The starting design is a minibinder of 64 residues whose three helices sit against a bacterial ThiS family protein. All structures and outcomes here are computed, and none comes from a binding experiment.

Starting design: SNEKIFKKAFEIIKYIVEKNPKISLKEAEKIIKLILKRLGVKDEPELEIMVDILLAYVEEILNQ

Target, possibly one domain of the full protein: MAGNIELHAFMGLADVFRQRQWSNPHAFCLDADLTGKALLAALDIDASNVEVMFINRKAFAVDCARIHPGDRVALVPPGVPGPHRFLLGFKNR

This is the structural model for those sequences.
């Protein structure tokens, strides 16, 4: 049996889940590890709407993210202030 | 809206950490939850994500 990720949508992304009648968080089944882009494609979510992924409480750019079955994943849209911008700016402030 | 609440919480937490750089992550998490609840965040899953984002900020600052 493949494992589930616990998928959270933040701010405006929560509307996508609501329109799909998904809970937030939503359990999403993975057969194997995915890149951040592959996960968004599997979810049919436009990558331009996600700036940062929090994977097990750590921030990653979508291009750098890898998701494993069992992970806790939060999708964060562009424009949210805070620590994800430090990480996207190469963690140097 | 929740965006305004989050932005205000971010500024409050930024100030607290600047004035109390010896704060532990456990103490910071408690304070973050209190602030978000006082500012009106009622949905527990959304609260959890806001806590994650703000706590990641605090962790990054403290590990400098």
């Amino acid at each position: 049996m493949a494992g589930n990720i616990e998928l959270h949508a933040f701010m405006g992304l929560a509307d996508v889940f609501r329109q799909r009648q998904w809970s937030n968080p939503h359990a999403f089944c993975l057969d194997a590890d995915l890149t951040g882009k592959a996960l968004l494609a599997a979810l049919d979510i436009d990558a331009s709407n996600v700036e940062v992924m929090f994977i097990n409480r750590k921030a990653f750019a979508v291009d750098c993210a890898r998701i494993h079955p069992g992970d806790r994943v939060a999708l964060v849209p562009p424009g949210v202030p805070g620590p994800h911008r430090f990480l996207l700016g190469f963690k140097n402030r | 809206s929740n965006e305004k609440i989050f932005k205000k919480a971010f500024e409050i937490i930024k100030y607290i950490v600047e004035k109390n750089p010896k704060i532990s992550l456990k103490e910071a998490e408690k304070i973050i939850k209190l602030i978000l609840k006082r500012l009106g965040v009622k949905d527990e899953p959304e609260l959890e994500i806001m806590v994650d984002i703000l706590l990641a900020y605090v962790e990054e600052i403290l590990n400098q």

The binder's first helix lies along target loop residues Met11 and Val80 to Gly82. Its third helix covers target strand residues, including Phe10 and Phe54, and pairs Asp52 with the target's Arg57 and Arg72. Glu29, on the second helix, also reaches Arg57. Each variant alters the incumbent, meaning the best design so far, and substituted residues always belong to the binder.

What happens with glutamate in place of Tyr57, which rests against target Pro83 from the third helix?

Result: The variant is predicted to bind better and becomes the incumbent. Glu57 still touches Pro83, while binder Phe10 gains target Pro81 and binder Ile53 loses Pro83. The aromatic ring seems unnecessary, though these contacts do not explain the gain.

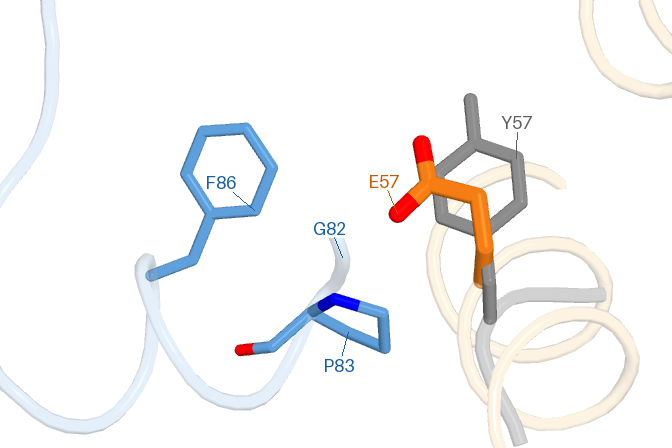
Glutamate (orange) in place of Tyr57 (gray), with target Gly82, Pro83 and Phe86 in blue. Here and below, any dashes link polar atoms that lie close in one sampled model; a bond that most other predictions lack is treated as absent in the text.

Binder Phe10 meets target Pro81 and Gly82, and binder Ile53 meets target Phe10 and Phe54. How do glutamine in place of Phe10 and leucine in place of Ile53 fare?

Result: They rank far worse. No reliable pose emerges, so contacts cannot show which substitution is responsible.

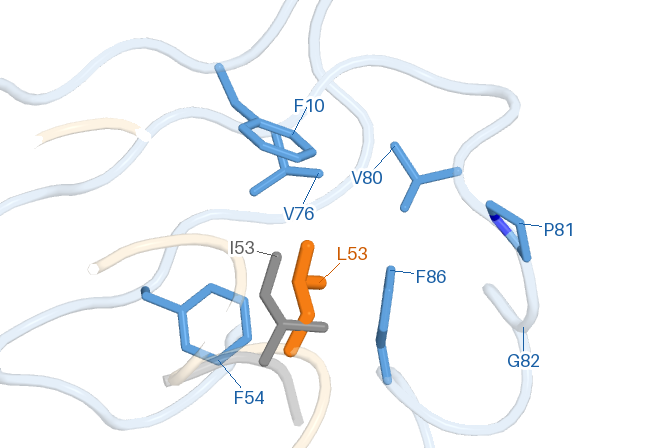
Leucine in place of Ile53, with target Phe10, Phe54 and Val76.

What about isoleucine in place of Asn2, tryptophan in place of Lys7, glutamine in place of Glu29 and methionine in place of Glu46? On the target, the originals respectively graze Met11, graze Pro81, pair with Arg57 and lie against Phe10.

Result: This variant is far less likely to bind, by the model, and cannot be placed with confidence. Removing the Glu29 charge may contribute, but its effect is not isolated.

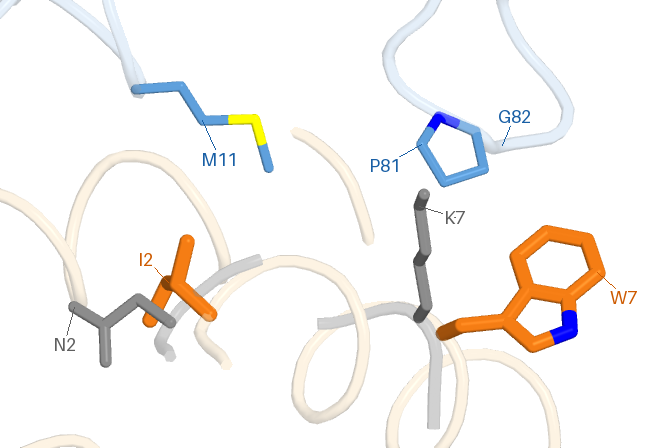
Tryptophan in place of Lys7 and isoleucine in place of Asn2, with target Met11, Pro81 and Gly82.

What follows from methionine in place of Glu3, arginine in place of Lys14, aspartate in place of Glu46 and threonine in place of Ile49? Glu3 touches target Met11, Lys14 has no lasting partner, Glu46 touches target Phe10, and Ile49 spans target His8, Phe10 and Ala74.

Result: The set is predicted to be advantageous and is carried forward. Met3 reaches target Val80 as well as Met11. Asp46 keeps target Phe10 and hydrogen bonds to the Met11 backbone. Thr49 retains only Phe10, and Arg14 stays unengaged. Added nonpolar packing and the hydrogen bond are plausible contributors.

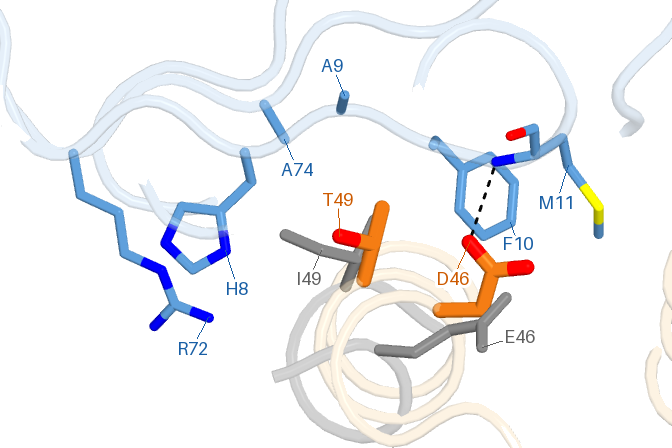
Threonine in place of Ile49 and aspartate in place of Glu46, with target His8, Phe10 and Met11.

How does the design respond to glutamate in place of both Met3 and Lys22, aspartate in place of Thr49 and serine in place of Ala56? Met3 contacts target Met11 and Val80, loop residue Lys22 nothing consistently, Thr49 target Phe10, and Ala56 target Pro83.

Result: Predicted binding is far worse, although Asp49 forms a salt bridge with target Arg72. Glu3 only brushes Met11 and Ser56 loses steady contact. Lost packing and the cost of putting a charge beside an aromatic ring may outweigh the new bridge.

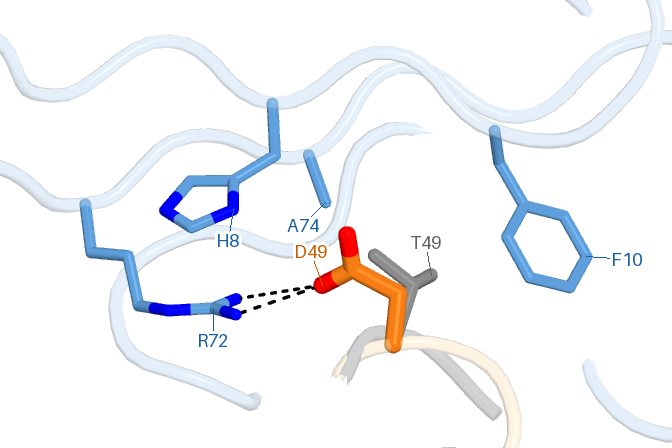
Aspartate in place of Thr49, with target His8, Phe10 and Arg72.

What comes of methionine in place of Phe10, which touches target Pro81 and Gly82, with arginine in place of Met50, which touches target Phe10?

Result: The pair is expected to hurt greatly. Met10 keeps only Pro81, and Arg50 still lies against target Phe10. A charge may suit that hydrophobic spot poorly, but either substitution could be responsible.

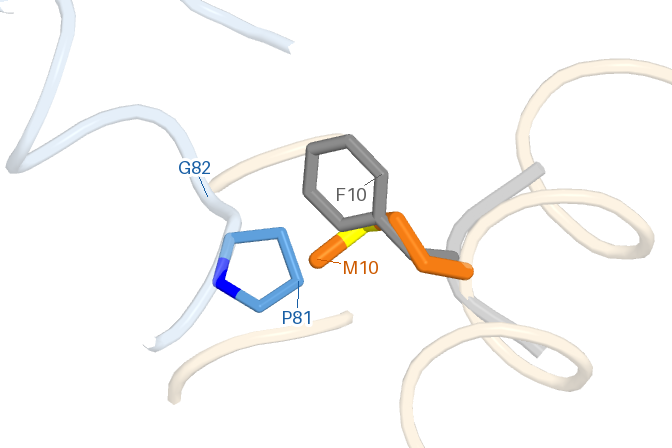
Methionine in place of binder Phe10, with target Pro81 and Gly82.

Binder Thr49 sits against target Phe10. Does arginine in its place help or hurt?

Result: It ranks worse. Arg49 hydrogen bonds to target His8 and Asn24, but binder Pro45 loses Asn24, and binder Asp46 loses both target Phe10 and its bond to the Met11 backbone. The long side chain apparently gains contacts at its neighbors' expense.

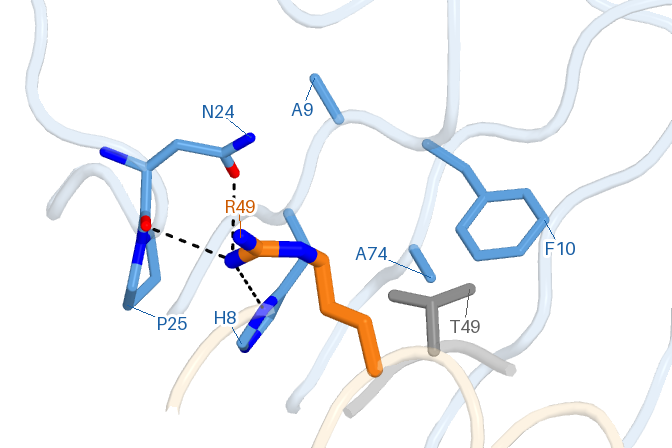
Arginine in place of Thr49, with target His8, Phe10 and Asn24.

What is the effect of serine in place of Asp52, the salt bridge partner of target Arg57 and Arg72?

Result: The substitution is predicted to be severely damaging. Ser52 scarcely reaches Arg57, and both bridges disappear. A short, neutral side chain presumably cannot replace a carboxylate beside these positive charges.

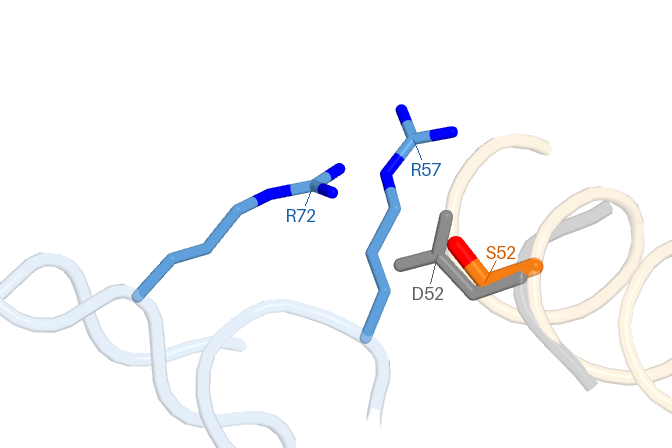
Serine in place of Asp52, with target Arg57 and Arg72.

And tyrosine in place of Asp52, facing the same arginines?

Result: This variant is predicted to bind worse, though the drop is smaller than with serine. Tyr52 lies against both arginines and hydrogen bonds to Arg57, which also gains a salt bridge from binder Glu48. These contacts may partly compensate for the missing charge.

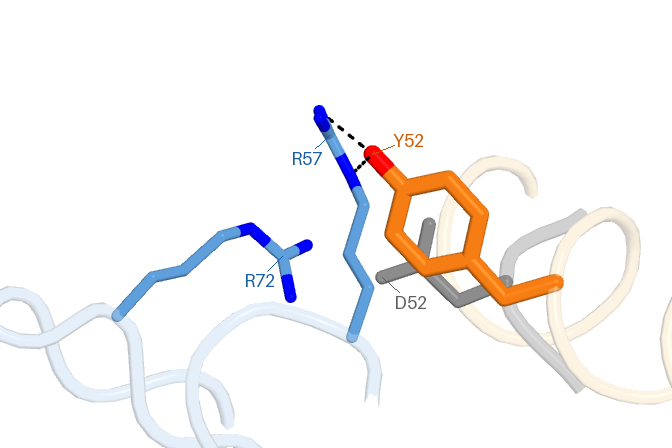
Tyrosine in place of Asp52, with target Arg57 and Arg72.

Binder Ile53 rests on target Phe10 and Phe54, while binder Leu55 skims target Arg57. What do tyrosine in place of Ile53 and isoleucine in place of Leu55 do?

Result: Together they rank far worse. Tyr53 touches target Phe54, Val76, Val80 and His84, and hydrogen bonds to His84 and the Pro81 backbone, but leaves target Phe10. Ile55 settles against Arg57. Despite the added contacts, the bulky ring may fit less well than isoleucine.

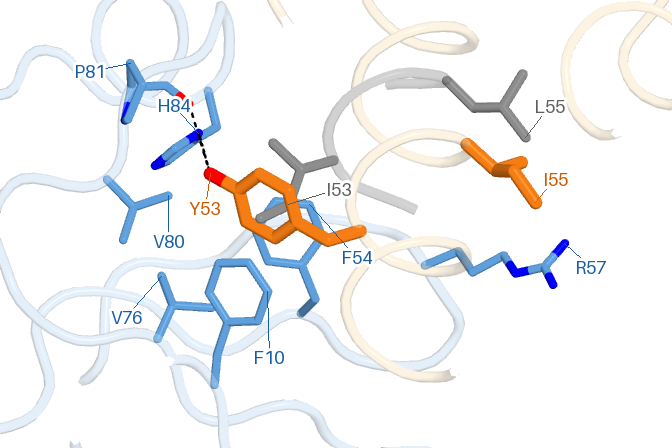
Tyrosine in place of Ile53 and isoleucine in place of Leu55, with target Phe54, Arg57 and His84.

How does leucine fare in place of binder Phe10, beside target Pro81 and Gly82?

Result: By the model, it makes binding more likely, and it joins the incumbent. Leu10 keeps Pro81 and releases Gly82, while binder Glu48 no longer lies near the like charge of target Glu6. A smaller hydrophobic side chain may sit more comfortably against this loop.

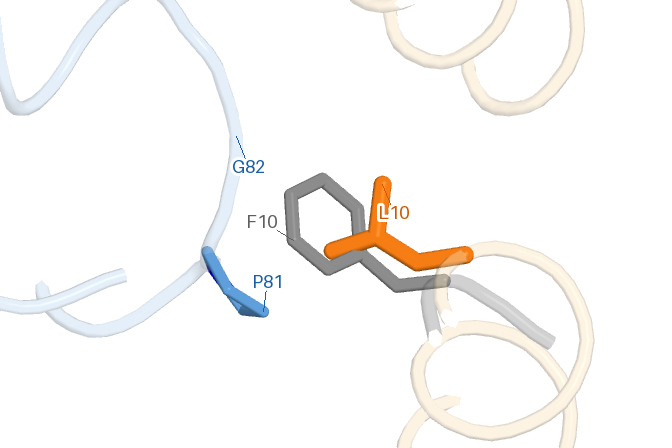
Leucine in place of binder Phe10, with target Pro81 and Gly82.

What about histidine in place of Pro45, which touches target Asn24, and lysine in place of Glu57, which touches target Pro83?

Result: The variant is predicted to bind far worse. His45 hydrogen bonds to the Asn24 backbone and reaches target Pro25, and Lys57 keeps Pro83. However, binder Asp46 loses target Phe10 and its bond to Met11. Disturbing the start of the third helix or reversing the charge at position 57 could be the cause.

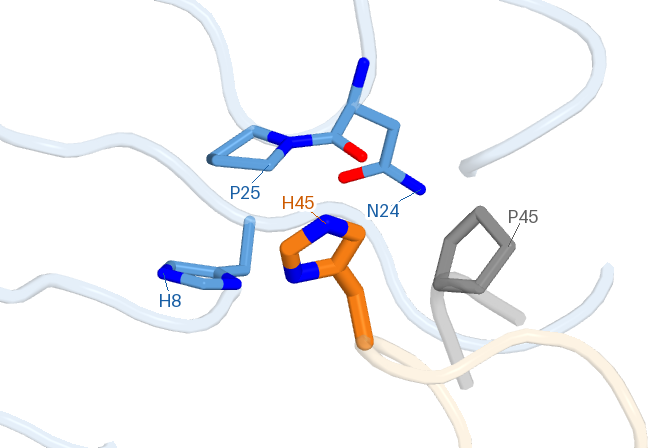
Histidine in place of Pro45, with target His8, Asn24 and Pro25.

What happens with tryptophan in place of Glu29, methionine in place of Thr49, tyrosine in place of Val51 and serine in place of Asp52? Glu29 pairs with target Arg57, which Val51 grazes. Thr49 now touches target Phe10 and Ala74, and Asp52 touches target Phe54 while bridging both arginines.

Result: The combination ranks far worse, with no dependable pose to inspect. Serine at position 52 is already very costly alone and may be enough to explain this.

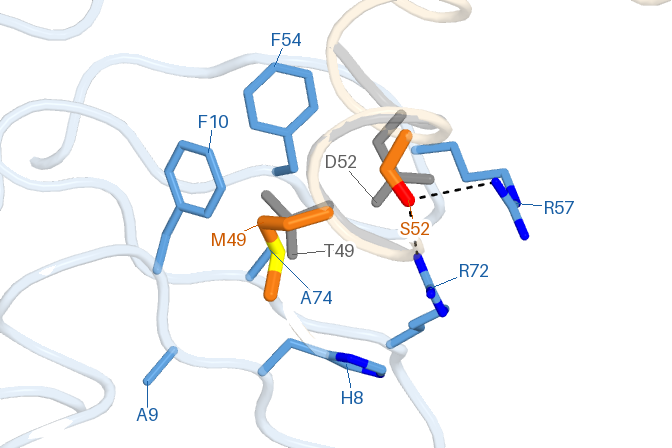
Methionine in place of Thr49 and serine in place of Asp52, with target Phe10, Arg57 and Arg72.

What does alanine do in place of Thr49, next to target Phe10 and Ala74?

Result: It is expected to hurt badly. Ala49 keeps Phe10 but loses Ala74, and binder Asp52 no longer packs against target Arg57. Alanine may be too small to support this part of the interface.

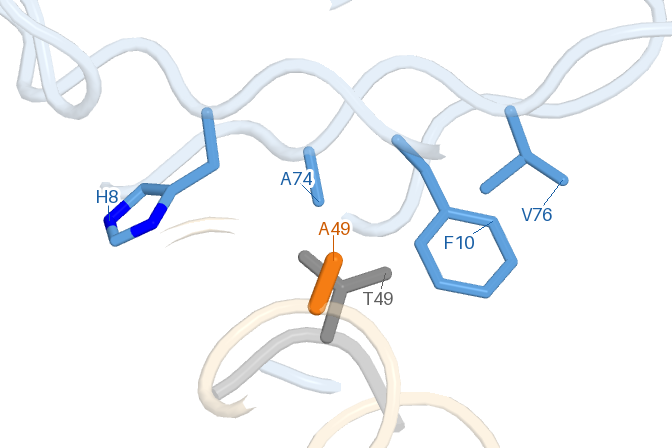
Alanine in place of Thr49, with target His8, Phe10 and Ala74.

Binder Asn2 lies against target Met11, and binder Leu55 only just reaches target Arg57. How do glutamine in place of Asn2 and tyrosine in place of Leu55 compare?

Result: The pair ranks better and is kept. Tyr55 packs against Arg57, whereas Gln2 merely brushes Met11. Elsewhere, binder Glu48 loses a salt bridge with target Arg72 and nears target Glu6, and binder Lys33 approaches the similarly charged Arg57. Aromatic packing against arginine may outweigh these costs, although the tyrosine is not tested alone.

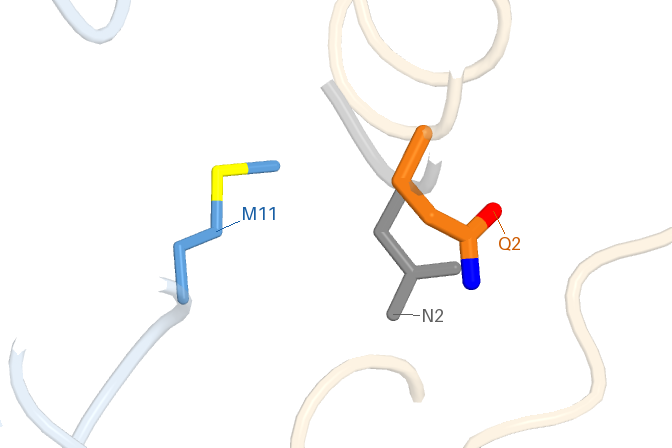
Glutamine in place of Asn2, with target Met11.

What follows from leucine in place of Phe6, which covers target Val80 and Pro81, and lysine in place of Tyr15, which has no stable target contact?

Result: Binding becomes far less likely, by the model. Leu6 loses Val80, Lys15 remains unengaged, and binder Asp52 loses its packing against target Arg57. The larger ring may be needed to span the loop, though replacing Tyr15 could also affect the binder's own fold.

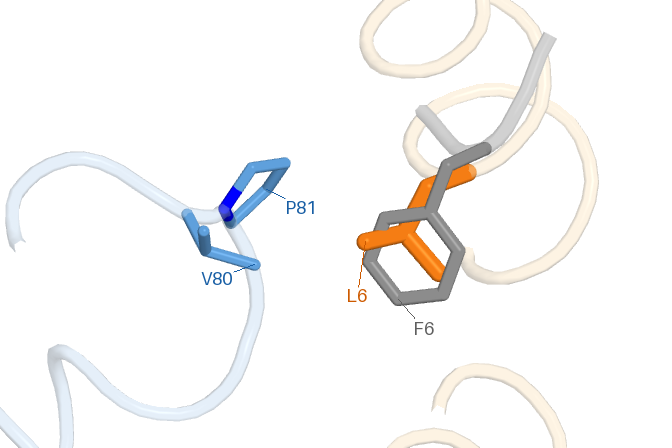
Leucine in place of Phe6, with target Val80 and Pro81.

The best design overall carries Gln2, Met3, Leu10, Arg14, Asp46, Thr49, Tyr55 and Glu57. It ranks far better than the starting design, and its interface is predicted with confidence.

Final design: SQMKIFKKALEIIRYIVEKNPKISLKEAEKIIKLILKRLGVKDEPDLETMVDILYAEVEEILNQ

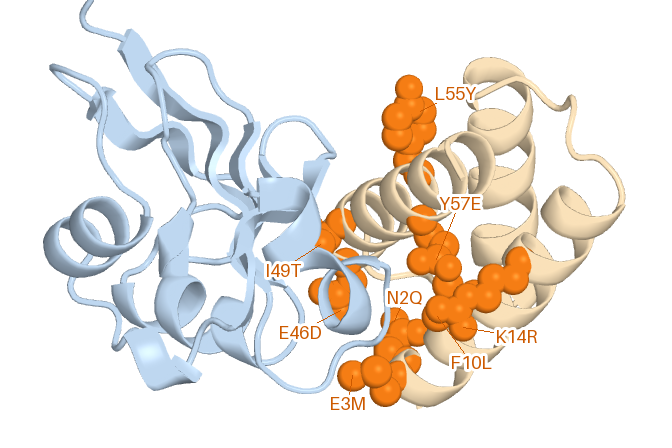
The final complex, with the target pale blue, the binder pale orange and side chains that differ from the start as orange spheres.

Against this target, the predictions favor acidic side chains facing its arginines, most clearly binder Asp52, accompanied by Glu29 and the ring of Tyr55. Binder Glu59 and Glu60 add salt bridges to target Lys58 and Lys91. Over target Phe10 and Phe54, the favored designs keep hydrophobic Met50 and Ile53, with threonine preferred to alanine or arginine at position 49, and Asp46 bonded to the target's Met11 backbone. Along target Val80 and Pro81 they place nonpolar Met3, Phe6 and Leu10.

The predictions disfavor removing the charge at binder position 52. On less direct evidence, they also disfavor a bulky ring at 53, a smaller side chain at 6, and substitutions that gain hydrogen bonds while dislodging Asp46.